Side-chain changes in a minibinder against a RelE/ParE family toxin

The starting design is a 63-residue minibinder with three helices, modeled against a type II toxin-antitoxin system RelE/ParE family toxin from Devosia sp. All structures and binding effects described here are computed, and none has been checked by experiment.

Target sequence: MRLKLSPAAKEDIYKTHEFGALAFGTRQADLYVDHLMDTLARVEQFPEAARERDEVAPPIRLWPYASHSICYRIEGDIVWVVRILHHSMDWRTEV

Starting binder: MSDYEIIASMSDEEAEEFLKEMKKEVEKLLEAGDDSEDTKALVIQYQILASLYNIMKRLRKYD

Predicted complex (target, then binder):
Amino acid sequence: MRLKLSPAAKEDIYKTHEFGALAFGTRQADLYVDHLMDTLARVEQFPEAARERDEVAPPIRLWPYASHSICYRIEGDIVWVVRILHHSMDWRTEV
Amino acid sequence: MSDYEIIASMSDEEAEEFLKEMKKEVEKLLEAGDDSEDTKALVIQYQILASLYNIMKRLRKYD
């Protein structure tokens, strides 16, 4: 399995870093993104650990990371990360 | 234009040169003892842009 990030998911990471850097400083924002990337490696290795949620079509998997959820689908041999959403957002309208 | 959009609009060579020049300006101001709010804001912006550039490069493995 190979993990890929959609353009929207990359933008979610950039916006998350920018918000964190302004709120808590660049050191904390960098650490948050480093640990997020470690979590993406776990998703790539064990993509079926998070159950499919069929509240949306096609179904999506949510892997929790800190204040965010990594929103992804398995498409053939690709783990396709669609969004990385803060818990305050309604993922059902964003994916 | 957001910070990531600024860096994303550049080639790697352009971004590296931009960050190098921005770093030189930051260092010059700090060596001169400039502690104005404008200088503090420039330091923060440099740190954010440098970090975002590195993040963008690291995320290319997921292309």

The binder's third helix supplies most of the interface. Its Ile48, Leu52, Ile55, Met56 and Leu59 lie against the target's helices, while Ser51 hydrogen-bonds to target Asp30 and Arg58 forms a salt bridge with target Asp34. Near the binder's end, Tyr62 makes a backbone hydrogen bond with target Leu5. The first helix brings Asp3 and Tyr4 to the interface.

The first variant combines Ile48Thr and Leu59Phe. In the starting design, Ile48 touches target Ala21 and Leu22, and Leu59 sits among target Leu5, Ile13, Tyr14 and Met37. The result is a large predicted loss. Thr48 has no lasting contact, while Phe59 keeps the leucine's neighbors and adds target Lys10. Either change could be responsible, and the starting design remains the current lead.

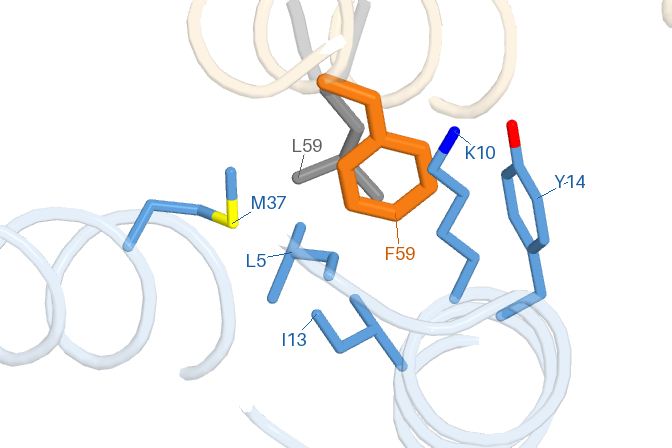
Leu59Phe, with the old side chain gray, the new one orange, and target Leu5, Lys10, Ile13, Tyr14 and Met37 blue. In every panel, a dashed line is a polar contact in that particular model; the description keeps to bonds found in a majority of the models.

Ala32Gly changes a second-helix residue that has no regular contact with the target. The variant scores about level with the current lead. Glycine makes no contact either, so the missing methyl group seems to matter little.

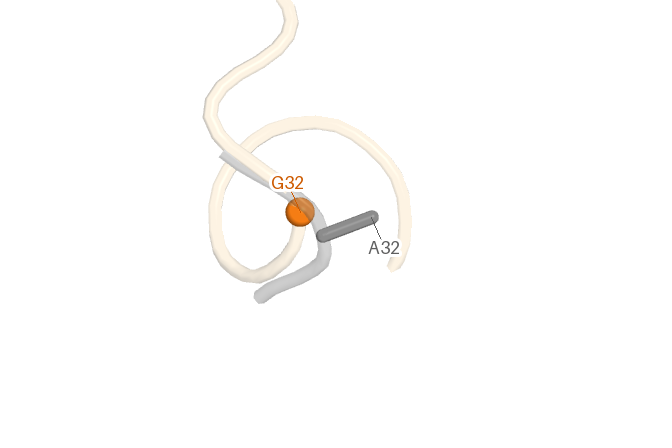
Ala32Gly, with no target residue close enough to show.

Leu59Phe now appears alone, replacing the leucine that meets target Leu5, Ile13, Tyr14 and Met37. It scores far below the current lead. The ring trades target Tyr14 for Val33, and binder Tyr62 loses target Leu40. Both side chains are hydrophobic, so the likely problem is the size and shape of the rigid ring.

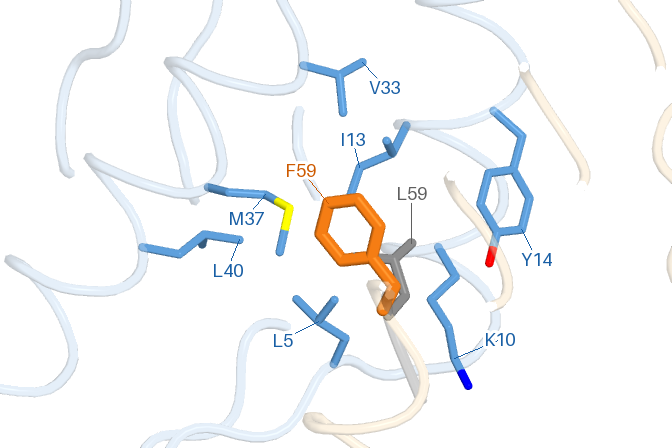
Leu59Phe among target Leu5, Ile13, Tyr14, Val33, Met37 and Leu40.

Ala8Ser adds a hydroxyl to a first-helix residue with no steady partner on the target. The predicted effect is neutral. Serine finds no partner either, consistent with a position outside the interface.

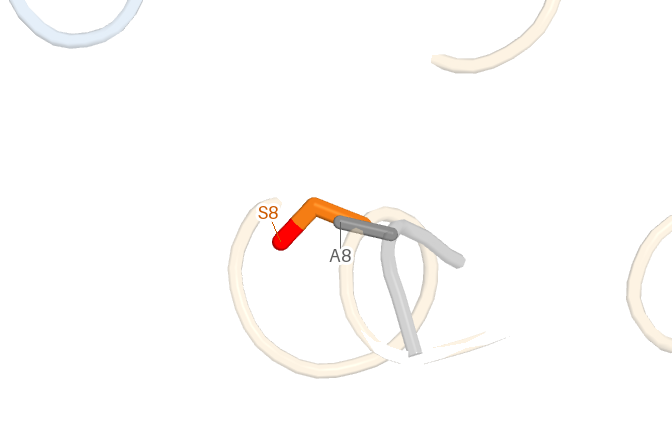
Ala8Ser, with no target residue in range.

The next variant pairs Tyr4Leu with Ile48Asn. Tyr4 hydrogen-bonds to target Glu11 and lies against Glu11, Tyr14 and Lys15, while Ile48 covers target Ala21 and Leu22. The pair is expected to hurt. Leu4 retains only target Tyr14, and Asn48 exchanges the nonpolar contacts for a hydrogen bond to target Thr26. Reduced packing at either site could explain the loss.

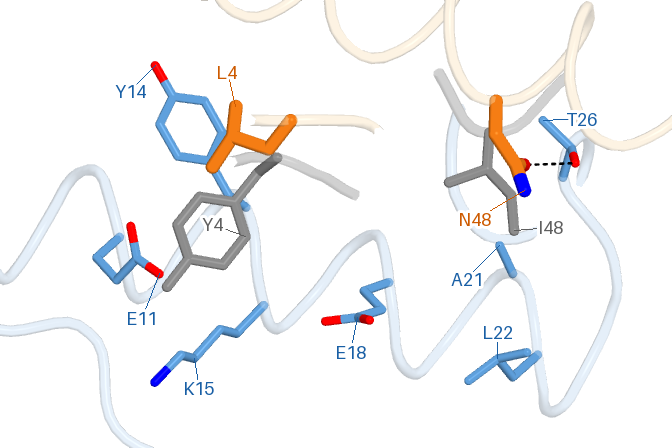
Tyr4Leu and Ile48Asn with target Glu11, Tyr14, Lys15, Ala21, Leu22 and Thr26.

Glu31Ser removes a second-helix charge that does not engage the target. The prediction is essentially unchanged. Ser31 also stays clear, and although binder Tyr4 and Leu52 pick up contacts with target Glu18, these bring no evident benefit.

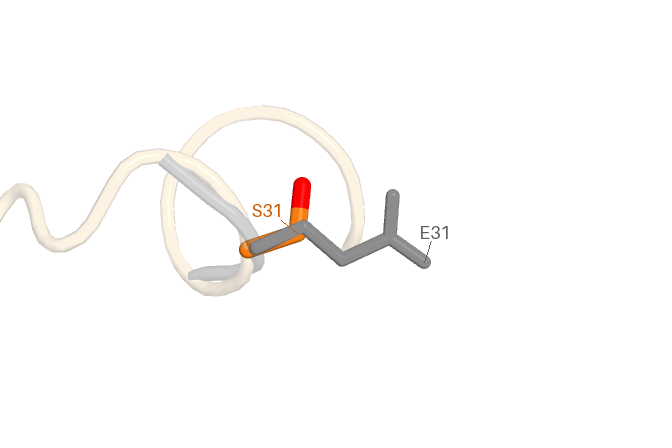
Glu31Ser, with no target residue near enough to draw.

Gln47Lys and Ile48Thr alter neighbors on the third helix, the first resting on target Thr26 and the second on target Ala21 and Leu22. The predicted effect is negative. Lys47 still reaches Thr26, but Thr48 only grazes target His17, Ala21 and Thr26. Looser packing by the smaller, more polar threonine is a plausible cause, though the lysine may contribute.

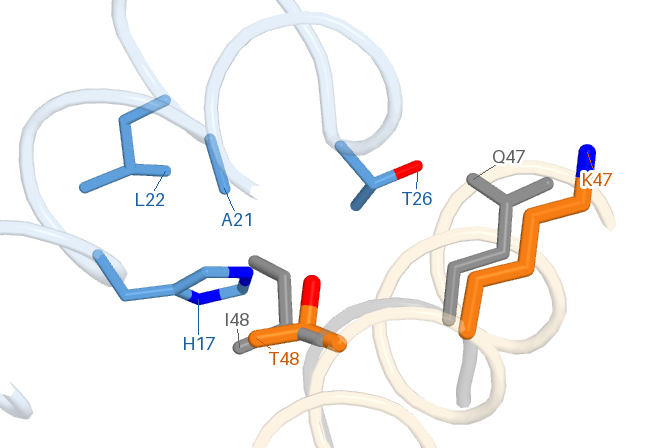
Gln47Lys and Ile48Thr beside target His17, Ala21, Leu22 and Thr26.

Ile48Ala changes only the residue facing target Ala21 and Leu22. It gives a large predicted loss. Alanine merely brushes target His17 and Thr26, and binder Tyr4 loses its hydrogen bond to target Glu11. Together with the threonine and asparagine variants, this suggests that position 48 needs enough nonpolar bulk to reach its patch.

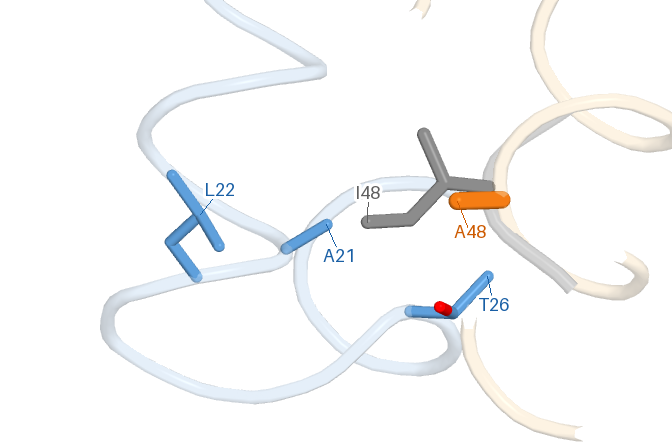
Ile48Ala opposite target Ala21, Leu22 and Thr26.

Ile55Ser replaces a side chain nestled among target Tyr14, His17 and Val33. The variant scores below the current lead. Ser55 and binder Ser51 both gain hydrogen bonds to His17, but the isoleucine's packing disappears. Polar groups must give up bonds to water to pair with each other, so the new bonds probably cannot repay the lost hydrophobic contact.

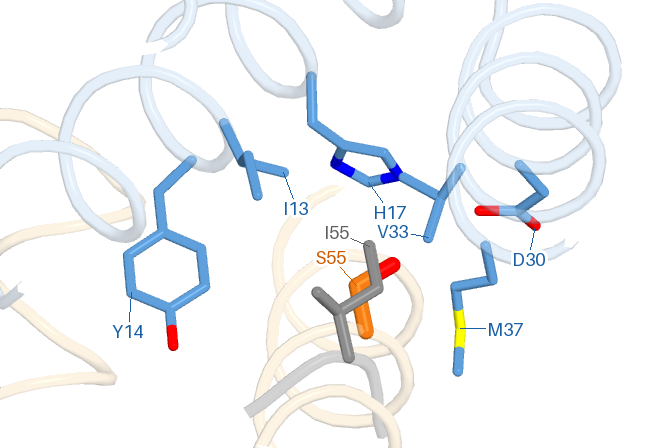
Ile55Ser with target Tyr14, His17, Val33 and their neighbors.

Ile55Lys and Leu59Tyr change two residues that share target Tyr14 and also touch target Val33 and Met37, respectively. The predicted effect is strongly negative. The binder cannot be placed reliably, so there are no new contacts to interpret. A charge and a larger ring may both fit poorly on this mostly nonpolar surface.

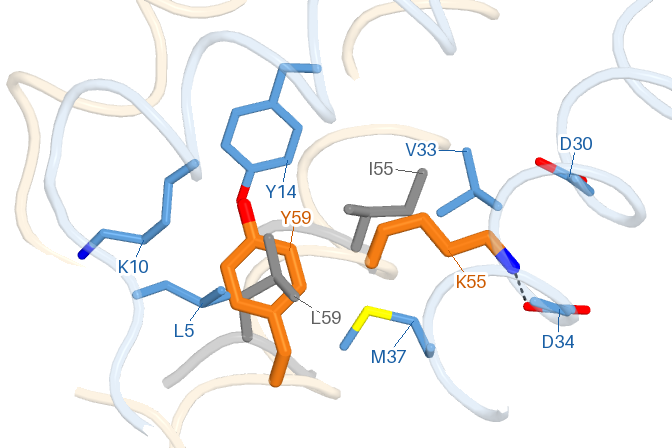
Ile55Lys and Leu59Tyr with target Leu5, Tyr14, Val33 and Met37.

Ser51Ala comes with Leu52Phe. Ser51 hydrogen-bonds to target Asp30, and Leu52 leans on target Tyr14 and His17. Together the changes are expected to hurt. Alanine cannot make the side-chain bond, Phe52 exchanges target His17 for Glu18, and binder Tyr62 loses its backbone bond to target Leu5. The lost bonds may matter, but the two changes cannot be separated here.

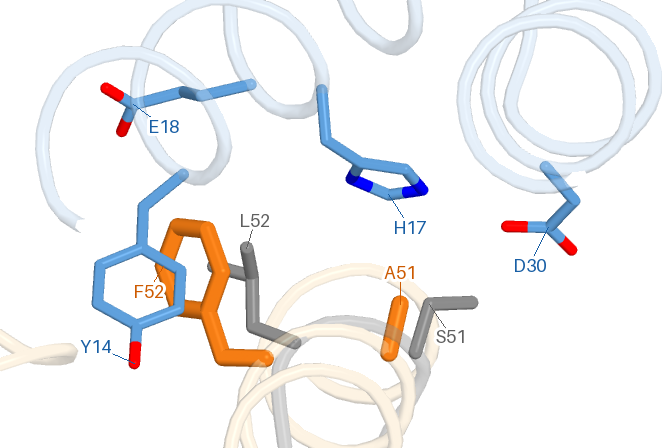
Ser51Ala and Leu52Phe near target Tyr14, His17, Glu18 and Asp30.

Another variant joins Asp3Leu and Ile44Phe. Asp3 lies near the like charge of target Glu18, while Ile44 has no consistent target contact. The outcome is a predicted gain. Binder Leu3 rests against Glu18 and hydrogen-bonds to it through the backbone, and Phe44 reaches target Ala21, Leu22 and Thr26, although binder Ile48 lets go of Leu22. Relief of repulsion and wider packing could each contribute. Both changes are carried forward in the current lead.

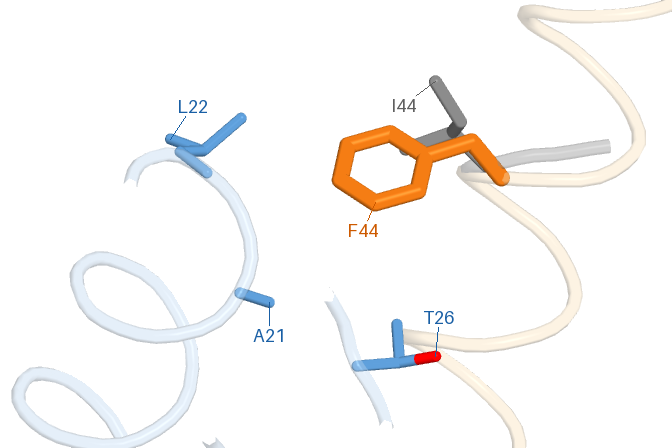
Ile44Phe beside target Ala21, Leu22 and Thr26.

On this background come Ser2Thr and Leu59Glu. Ser2 only skims target Glu18, whereas Leu59 occupies the patch of target Leu5, Ile13, Tyr14 and Met37. The variant scores far below the current lead. Thr2 has no stable contact, and Glu59 loses Ile13 while touching target Lys10 and hydrogen-bonding to Tyr14. The cost of placing a carboxylate among nonpolar groups is the likeliest explanation, though it is not tested alone.

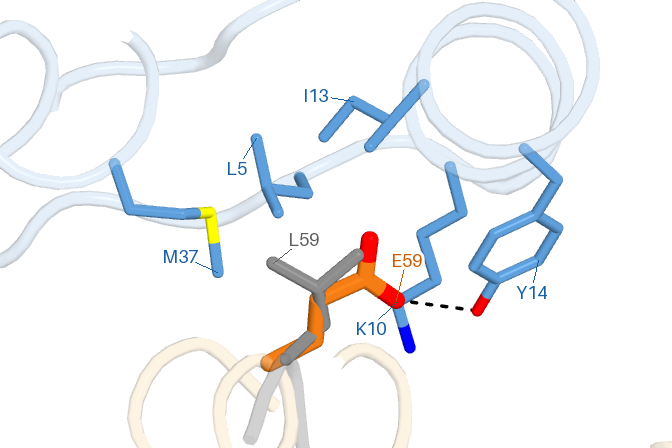
Leu59Glu among target Leu5, Lys10, Ile13, Tyr14 and Met37.

Tyr4Trp and Gln47Asn each replace a hydrogen-bonding residue. In the current lead, Tyr4 bonds to target Glu11 and touches target Tyr14, and Gln47 bonds to target Thr26. The predicted effect is about neutral. Trp4 spreads over target Glu11, Tyr14 and Lys15, but Asn47 hardly reaches Thr26, and binder Phe44 loses target Ala21 and Thr26. Opposing effects may cancel, and the variant is not kept.

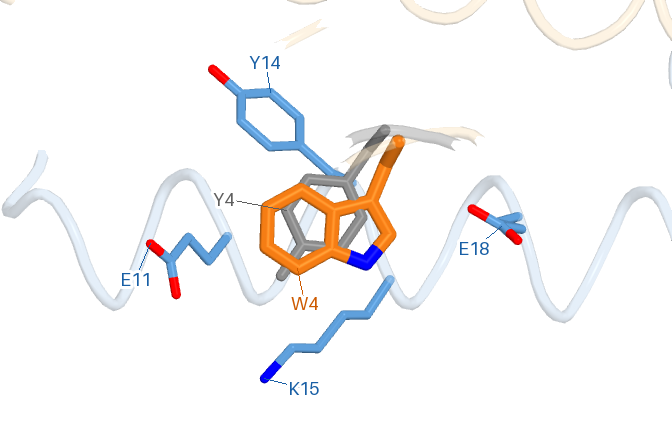
Tyr4Trp, from the paired variant, with target Glu11, Tyr14, Lys15 and Glu18.

Tyr4Trp is then made alone, again replacing the tyrosine on target Glu11 and Tyr14. It is expected to help, and this variant becomes the current lead. Trp4 gives up the hydrogen bond to Glu11 but covers target Glu11, Tyr14 and Lys15, and its backbone bonds to target Glu18. The broader ring probably suits this surface, since even charged side chains offer nonpolar stems. The comparison also suggests that Gln47Asn masked the benefit in the previous variant.

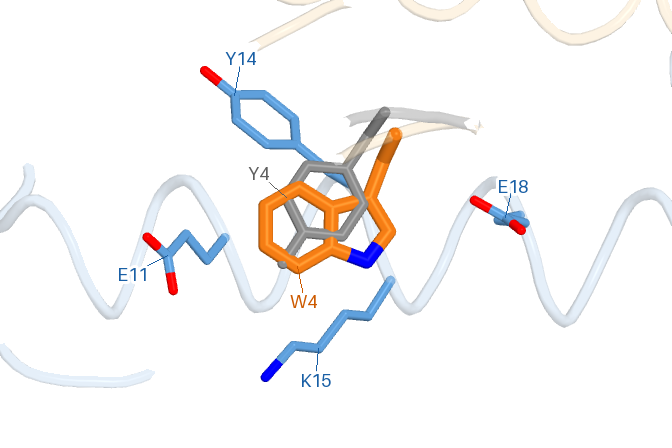
Tyr4Trp alone, with target Glu11, Tyr14, Lys15 and Glu18.

Asp63Tyr changes the binder's terminal residue, which forms a salt bridge with target Lys10. A large predicted loss follows. Tyrosine lies against the lysine but cannot balance its charge, so the ion pair appears to be what matters.

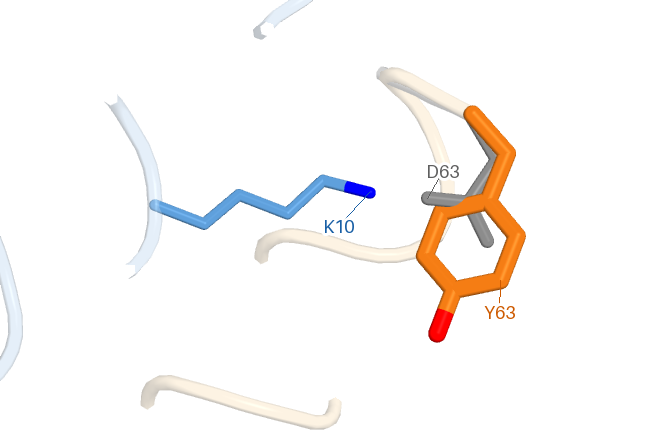
Asp63Tyr next to target Lys10.

Met56Phe replaces a methionine resting on target Tyr14. The variant scores far below the current lead. Phe56 touches the same tyrosine, so the contacts do not explain the result. Flexible methionine may simply fit where a rigid ring cannot.

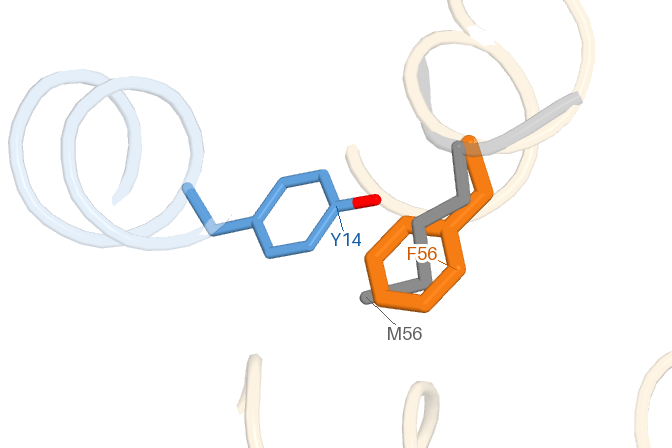
Met56Phe against target Tyr14.

Met56Pro and Arg58Lys alter that same contact with target Tyr14, along with an arginine that pairs with target Asp34 and touches target Met37. The changes are expected to hurt badly. No dependable binding arrangement emerges. Proline lacks the backbone amide hydrogen that a helix uses and may distort the third helix, although a cost from the lysine cannot be excluded.

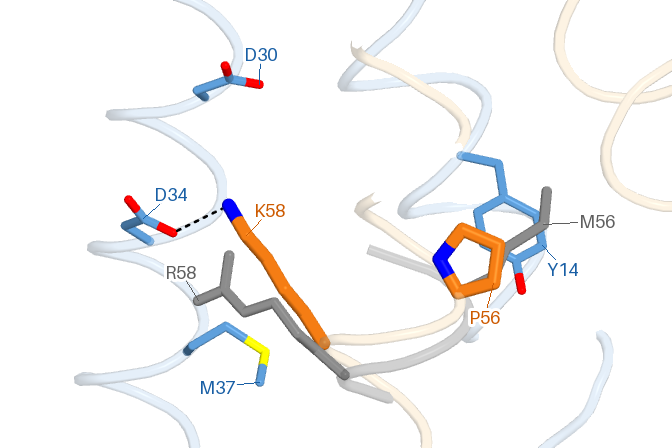
Met56Pro and Arg58Lys with target Tyr14, Asp30, Asp34 and Met37.

The best design overall carries Asp3Leu, Tyr4Trp and Ile44Phe. It scores far above the starting design, and its interface is predicted with confidence.

Final binder: MSLWEIIASMSDEEAEEFLKEMKKEVEKLLEAGDDSEDTKALVFQYQILASLYNIMKRLRKYD

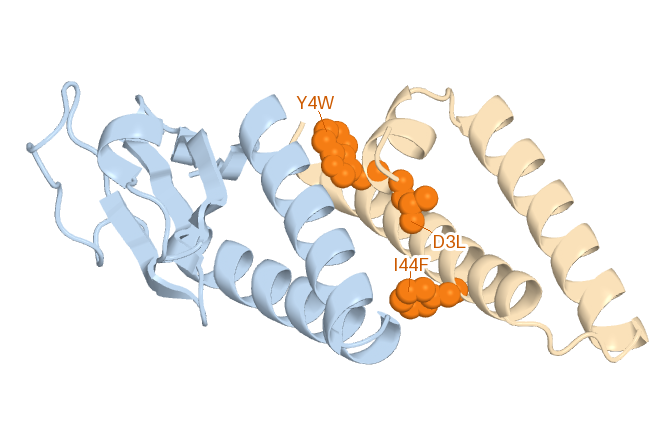
The final complex, with the target pale blue, the binder pale orange, and the side chains from Asp3Leu, Tyr4Trp and Ile44Phe as orange spheres.

For this target, the predictions favor a helix with a closely fitted hydrophobic face. Binder Ile48 meets target Ala21, binder Leu52, Ile55 and Met56 surround target Tyr14, and binder Leu59 sits among target Leu5, Ile13 and Met37. Polar contacts flank this face. An acidic residue at 63 for target Lys10 has the most direct support, while Gln47, Ser51, Arg58 and Tyr62 are retained against target Thr26, Asp30, Asp34 and Leu5, respectively.

The predicted gains lie around that core: tryptophan at position 4, and the combination of leucine at 3, beside target Glu18, with phenylalanine at 44, over target Leu22 and Thr26. Within the core, the predictions argue against small or polar residues at 48 and 55 and aromatic rings at 56 and 59. On the evidence of paired changes, they also disfavor charges at 55 or 59 and proline in the binding helix.